Interviewer: The target is a phage envelope protein from Pseudomonadota, possibly a single domain of it. Its sequence is: MDISIINDCKSLSLMGKISFPETIIKLTNSGVERYIIDLVGLNALYYGINGETYLSTIEYATQTVSTDFNTPIIKNTIADIQQHKINYITFLNCIIKAGCCHYEVFLKGKKVIYFGRDGSHHIEPFIS

The starting design is a 67-residue minibinder: SIAELERRQDELLVAMYALGKRVRAARDNGDRAGEARYSAQYFPLVDELMAVNAELYKRGVKLVYNR

A model of the two together, with the target as the first chain:
Amino acid sequence: MDISIINDCKSLSLMGKISFPETIIKLTNSGVERYIIDLVGLNALYYGINGETYLSTIEYATQTVSTDFNTPIIKNTIADIQQHKINYITFLNCIIKAGCCHYEVFLKGKKVIYFGRDGSHHIEPFIS
Amino acid sequence: SIAELERRQDELLVAMYALGKRVRAARDNGDRAGEARYSAQYFPLVDELMAVNAELYKRGVKLVYNR
């Protein structure tokens, strides 16, 4: 797993300078199989194909995650970022307010799963 | 102008990344008051960024990042 590439993808995402398709390619080529974005702890946890782990931080504001998981708003927020209407920073703000406490990206499984505080979830396949 | 909006977008993202570092550092040092203070400074920047993004989109500019 290439830690330098992981950290670059994270900082570029927060600065609106890299796309999700580009991130998928770079992280996959670096040996990452999945990663978790924890919006409560403000951490990112990466898992490598050989059982490696890397825990990084998210340089983002602390805010309370809504107790209610609003699937329609989460889906609309995903559509907004897919349509190039918002950047990653705005995407995070919107899903936190909609009750997403963490999400996991499965690079081999080609999906993202968004989780609420009570175990509610939304599964979003990659665009093909 | 589109150029002015794009410049402001970049300024906001850079400023927010720097503030995010301060929030993280305060949290890691157990400084709850600092964490809350820096976080409070972040959200007006988010609001302005959302307004800038909406105006750029209205003018036909598509943002680089997509999911």

Where does it sit on the target?

Designer: Its two helices lie across the target's S11 to M15, T57 to Q63 and I89 to N93, while its tail loop reaches the target loops around I18 and H84. All the structures and outcomes here come from computation, not measurement.

Interviewer: The first step is M16I, in binder helix 1. How does it fare?

Designer: M16I is favored by the calculation and becomes the running best. Both side chains rest against the target's I89, and the more rigid isoleucine may fit that hydrophobic spot better. Contacts also shift elsewhere, with binder F43 gaining the target's Y60 and T62, so the benefit need not be local.

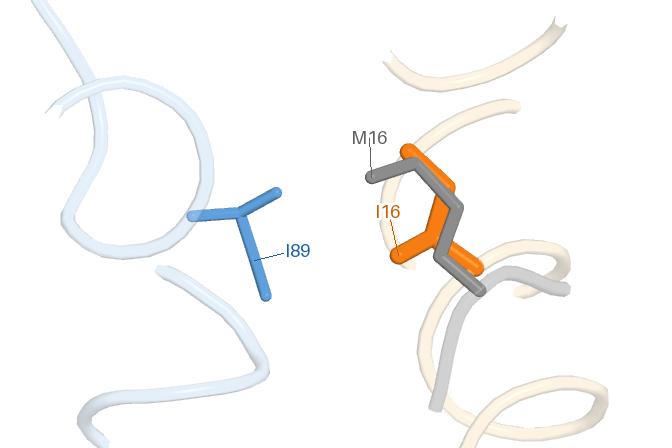
M16I beside target I89, with the old side chain gray, the new one orange and target residues blue. Each close-up shows one of several predicted models, with close polar atoms joined by dashes; the text follows the consensus of the predictions, so the two can differ.

Interviewer: What about Y65L, in the tail?

Designer: It scores below the running best and is dropped. Tyrosine lies along the target's G16, K17, I18 and S19, whereas leucine reaches only S19. In this design, the broad ring seems to cover that loop better.

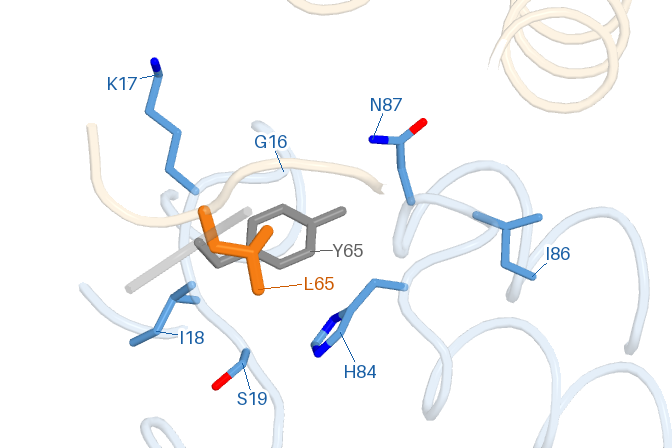
Y65L with target G16 to S19, H84, I86 and N87.

Interviewer: And Y17M, F43N and Y57H together?

Designer: The set is strongly disfavored. Beforehand, binder Y17 meets the target's S11, L14 and M15, F43 covers target Y60 to Q63, and Y57 touches target K85. The variant cannot be placed reliably, so its contacts are unknown and no single mutation takes the blame.

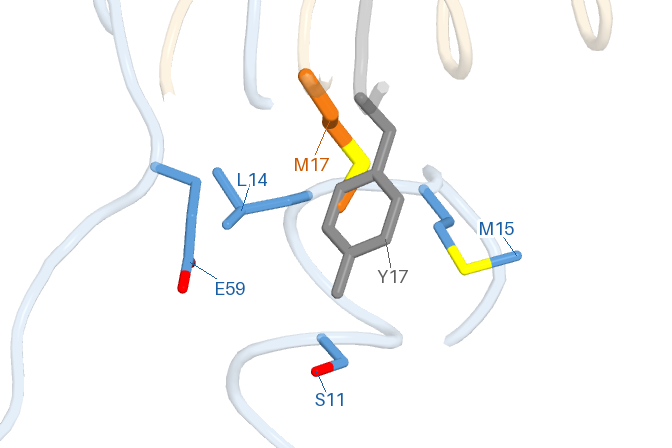
Y17M with target S11, L14, M15 and E59.

Interviewer: What does Y17M do alone?

Designer: It scores far below the running best. Methionine keeps the target's L14 and M15 but loses S11, and binder L13 loses target M15 and N87. Hydrophobic character alone appears insufficient here: tyrosine offers a flat ring for the nonpolar residues and a hydroxyl suited to the serine.

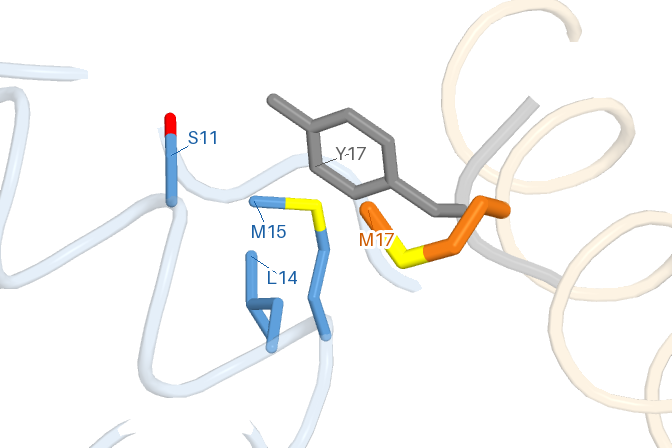
Y17M with target S11, L14 and M15.

Interviewer: How do K21H, N53F and K62L fare?

Designer: The calculation heavily disfavors them and gives no trustworthy pose. Binder K21 had touched target E59, N53 had hydrogen-bonded to target N87 and T90, and K62 had grazed target Q83 and H84. Phenylalanine cannot make the asparagine's bonds, which is one possible cause.

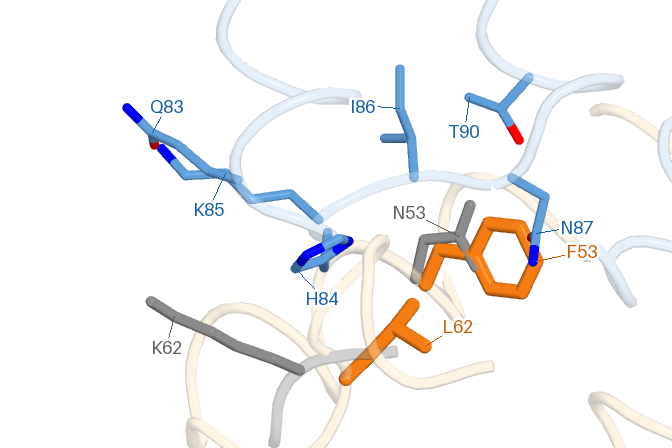
N53F and K62L laid onto the earlier pose, with target Q83 to N87 and T90.

Interviewer: What happens with V14E and Y42F?

Designer: The pair scores above the running best, and both carry forward. Binder position 14 has no stable contact either way. In helix 2, F42 stays against the target's Y60 and A61, suggesting the hydroxyl is dispensable, and binder S39 gains a hydrogen bond to the target's T62 backbone. Neither mutation can be credited alone.

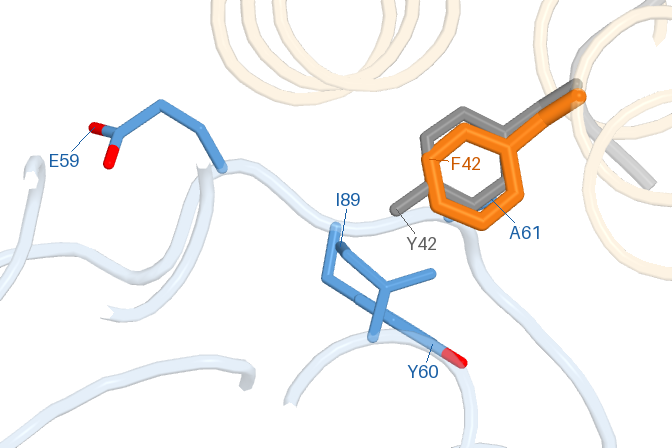
Y42F with target E59, Y60, A61 and I89.

Interviewer: And R27K, F43L and P44A?

Designer: They are favored, and all three join the running best. Binder K27 only brushes target G41, giving up arginine's hydrogen bond to the target's V40 backbone. Binder L43 keeps target A61 and Q63 but loses T62, and position 44 makes no lasting contact. These contacts do not explain the gain. Removing proline may steady helix 2, though that change is not isolated.

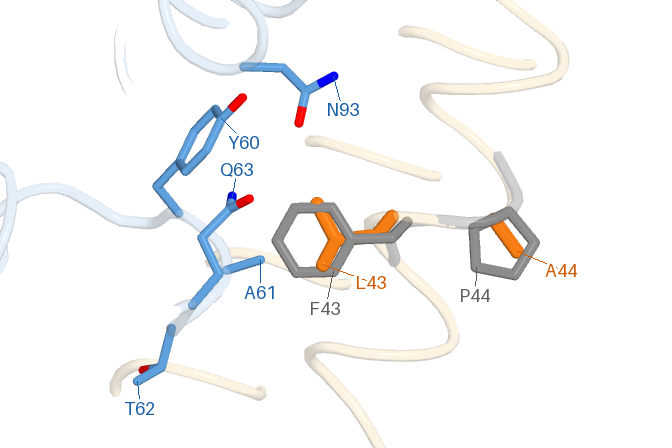
F43L and P44A with target Y60 to Q63 and N93.

Interviewer: What does Y57F do in helix 2?

Designer: It scores level with the running best, so tyrosine stays. Either ring leans on the target's K85, which suggests the hydroxyl adds little.

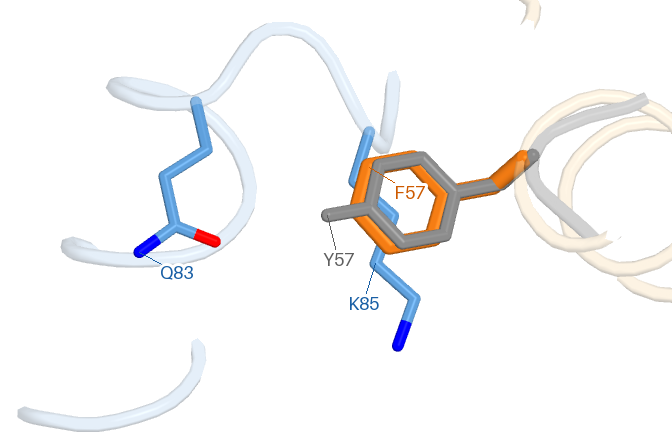
Y57F with target Q83 and K85.

Interviewer: And V46N, in the same helix?

Designer: V46N is disfavored. Valine nestles against the target's I89 and N93, while asparagine keeps I89, loses N93 and hydrogen-bonds to T90. The new bond probably fails to repay the cost of taking a polar amide out of water.

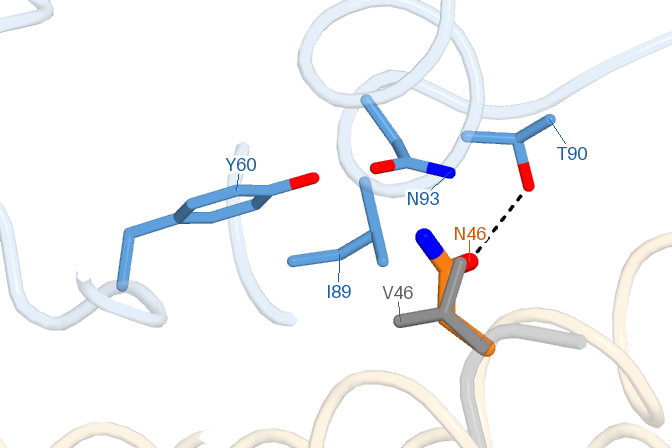
V46N with target Y60, I89, T90 and N93.

Interviewer: How does the tail respond to L63Q, Y65Q and N66H?

Designer: They score about the same and are not kept. Binder Q63 preserves the backbone hydrogen bond to target H84, though it loses target K85 and N87. Binder Q65 leaves the target's G16 to S19 and touches its Q82 and H84, while position 66 stays marginal. A bond between backbones may help the tail tolerate different side chains.

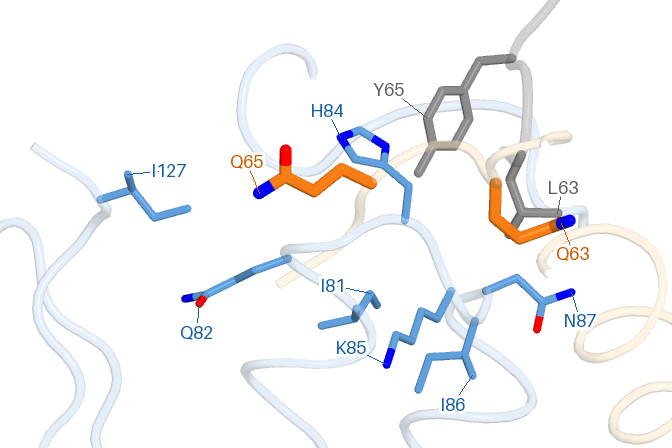
Y65Q and L63Q with target I81, Q82 and H84 to N87, the old binder laid onto the new pose.

Interviewer: What about D47Y with L49Q, in helix 2?

Designer: That step falls far below the running best, with no dependable placement. Binder D47 had only skimmed target K97, and L49 target N87, I89 and T90. Such light contacts leave the size of the drop unexplained.

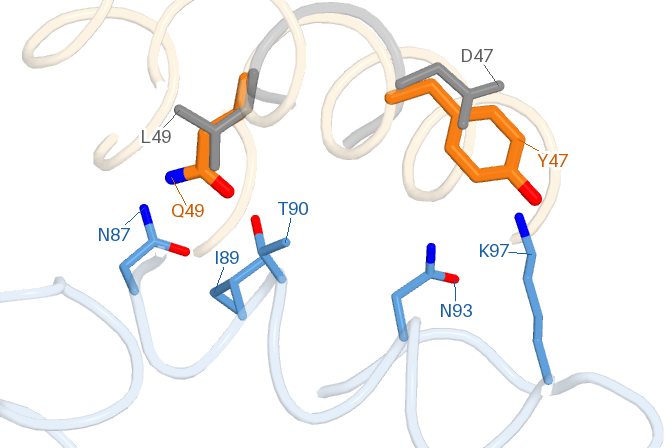
D47Y and L49Q laid onto the earlier pose, with target N87, I89, T90, N93 and K97.

Interviewer: And I16R, M50T and Y65S?

Designer: They are strongly disfavored, and the binder shifts. Each new residue makes a hydrogen bond: R16 to the target's L14 backbone, T50 to its T90, and S65, backbone to backbone, to its F20. But binder Y17 loses its hydrogen bond to target S11 and its contact with L14, and binder V23 leaves target A61. Arginine may be poorly suited beside the target's hydrophobic I89, though the effects cannot be separated.

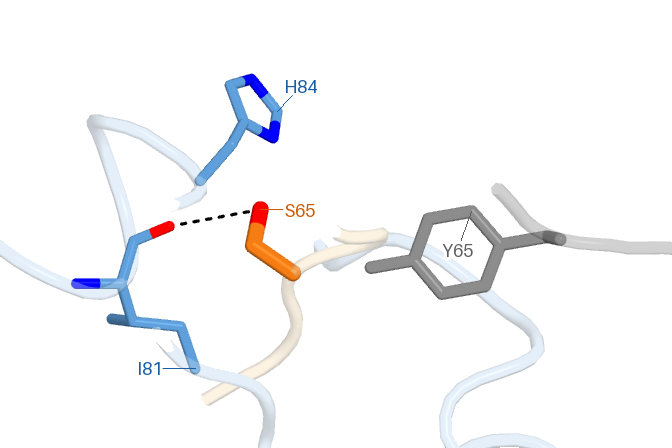
Y65S with target I81 and H84, the old binder laid onto the new pose.

Interviewer: What if Y65L comes with V64L?

Designer: The calculation is indifferent, and the running best stands. Neither leucine holds a steady contact, although tyrosine had covered target G16 to S19 and H84. Y65L alone was disfavored earlier, so the ring's value apparently depends on the surrounding sequence.

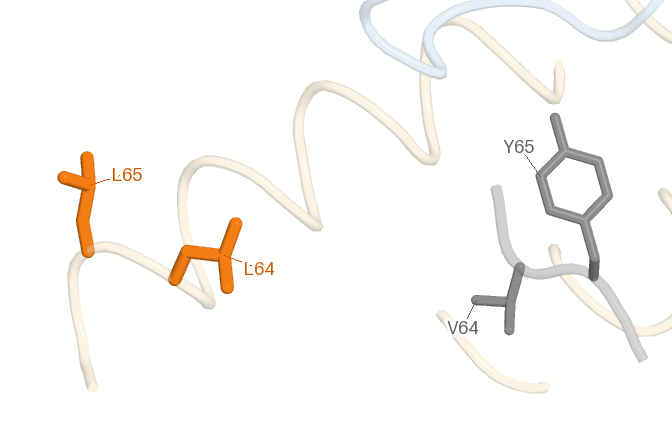
Y65L and V64L, the old binder laid onto the new pose, with no target residue near enough to draw.

Interviewer: How does F42H compare?

Designer: It roughly ties, and phenylalanine remains. Histidine meets the same target residues, Y60 and A61, as tyrosine also did. Several kinds of flat ring seem to fit there.

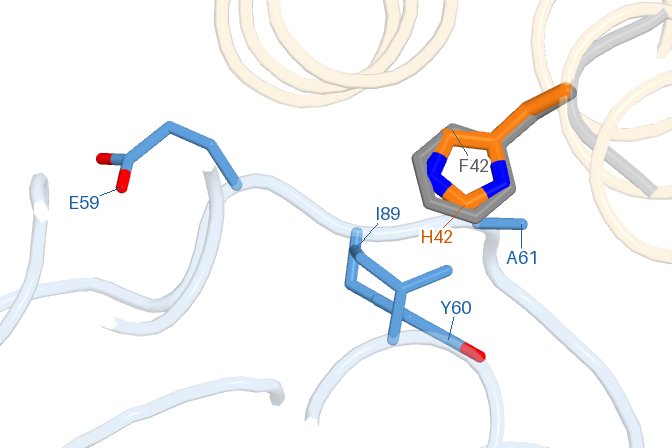
F42H with target E59, Y60, A61 and I89.

Interviewer: And E35S with L63I?

Designer: The pair is neither favored nor disfavored, and is left behind. In helix 2, the short serine loses glutamate's hydrogen bond to target T62. Binder I63 retains the backbone bond to target H84 and still touches I86, again suggesting some freedom in that side chain.

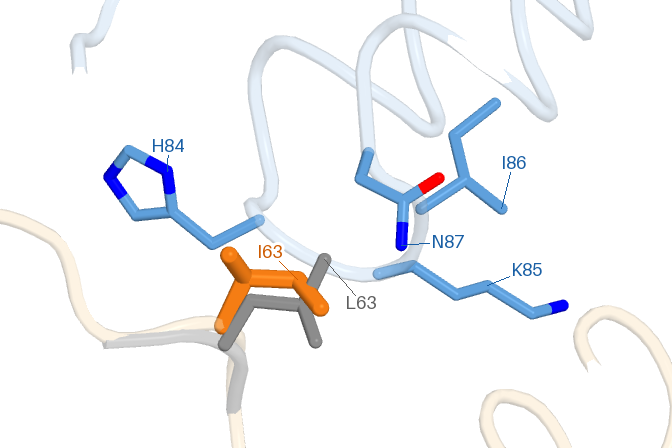
L63I with target H84, K85, I86 and N87.

Interviewer: What comes of R24E, N53H and L63G?

Designer: They score far below the running best, and the pose is uncertain. Binder R24 had bonded to the target's L42 backbone and lain against its T57 and E59, where glutamate could be repelled. Glycine removes the side chain that met target H84 to N87, while binder N53 had made only glancing contacts. Any of the three could contribute.

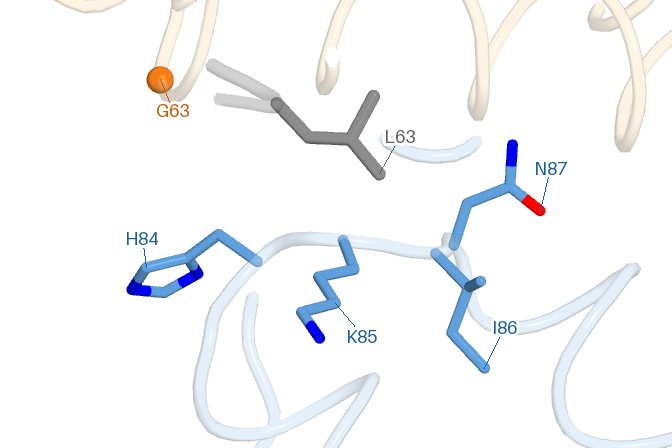
L63G laid onto the earlier pose, with target H84 to N87.

Interviewer: What about L43T?

Designer: It scores about even, so leucine stays. Threonine keeps target Q63 but loses A61. Elsewhere, binder D47 gains a salt bridge to target K97 while Y17 loses its bond to target S11, changes that may offset each other.

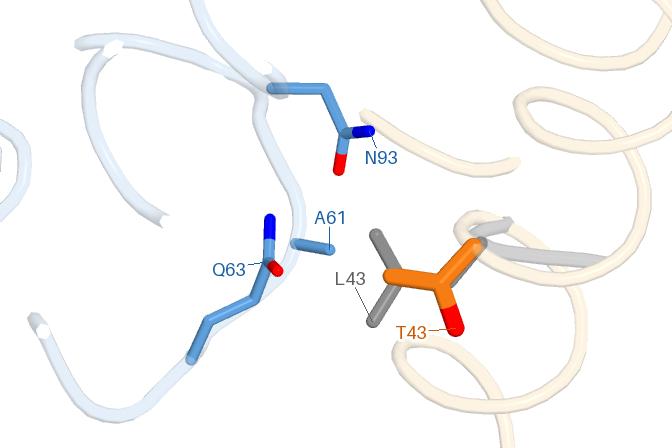
L43T with target A61, Q63 and N93.

Interviewer: And K21N, in helix 1?

Designer: K21N is strongly disfavored. Lysine only grazes target E59, and asparagine makes no steady contact. Binder Y17 also loses its bond to target S11, and Y65 its contact with target K17. Lost charge attraction to E59 may matter, but the contacts do not account for so large a fall.

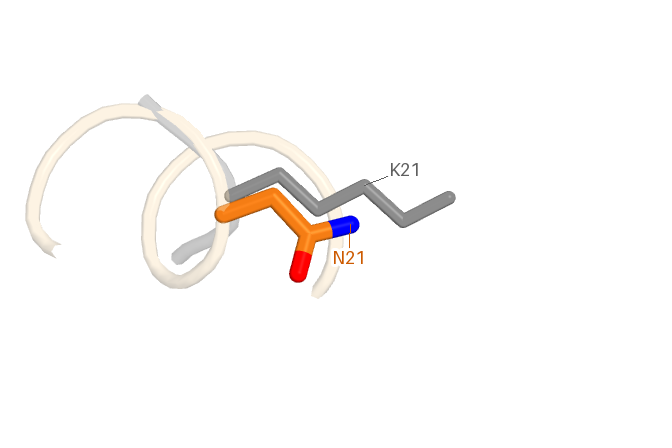
K21N, the old binder laid onto the new pose, with no target residue near enough to draw.

Interviewer: How do L43N and M50E fare?

Designer: They score below the running best. Binder N43 trades leucine's packing for a hydrogen bond to target Q63, and E50 stays on target T90 while bonding to N93. Binder Y17 again loses its bond to target S11. Partly burying these polar groups may cost more than their bonds return.

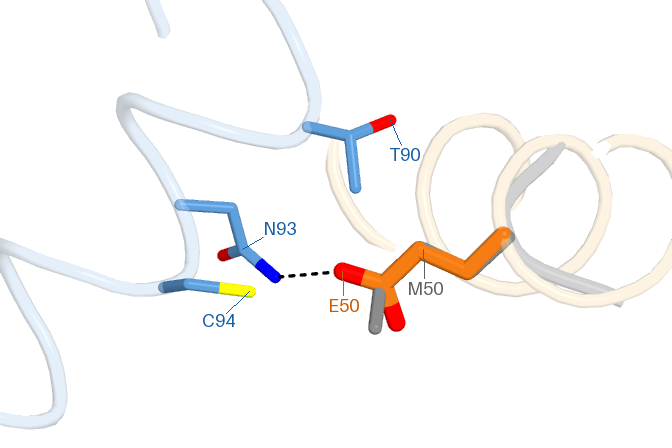
M50E with target T90, N93 and C94.

Interviewer: Which design is best overall?

Designer: The one carrying V14E, M16I, R27K, Y42F, F43L and P44A. It scores far above the start, with a confidently predicted interface: SIAELERRQDELLEAIYALGKRVRAAKDNGDRAGEARYSAQFLALVDELMAVNAELYKRGVKLVYNR

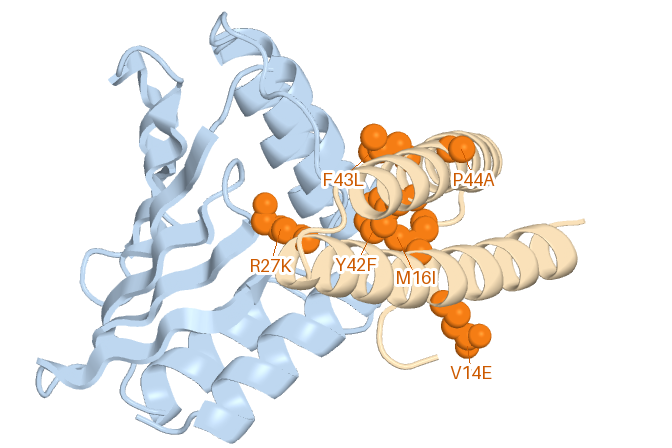
The final complex, with the target pale blue, the binder pale orange and side chains that differ from the start as orange spheres.

Interviewer: So what does this target want from a binder?

Designer: The predictions favor tyrosine at binder position 17, against the target's S11, L14 and M15, and lysine at 21, near its E59. Single mutations at both carry large penalties. They also favor branched hydrophobic residues at 16 and 46, around target I89. The best design keeps R24 reaching the target's L42 backbone, a ring at 42 against its Y60 and A61, M50 on its T90, and a backbone bond from 63 to its H84.

Binder positions 42, 43, 57 and 63 accept some substitutions, while the value of Y65 depends on context. The predictions argue against removing the ring at 17 or the charge at 21, and against making 46 polar. Charged residues at 16 or 50 are suspect too, although they appear only alongside other mutations. On this surface, an added hydrogen bond is no assurance of better predicted binding.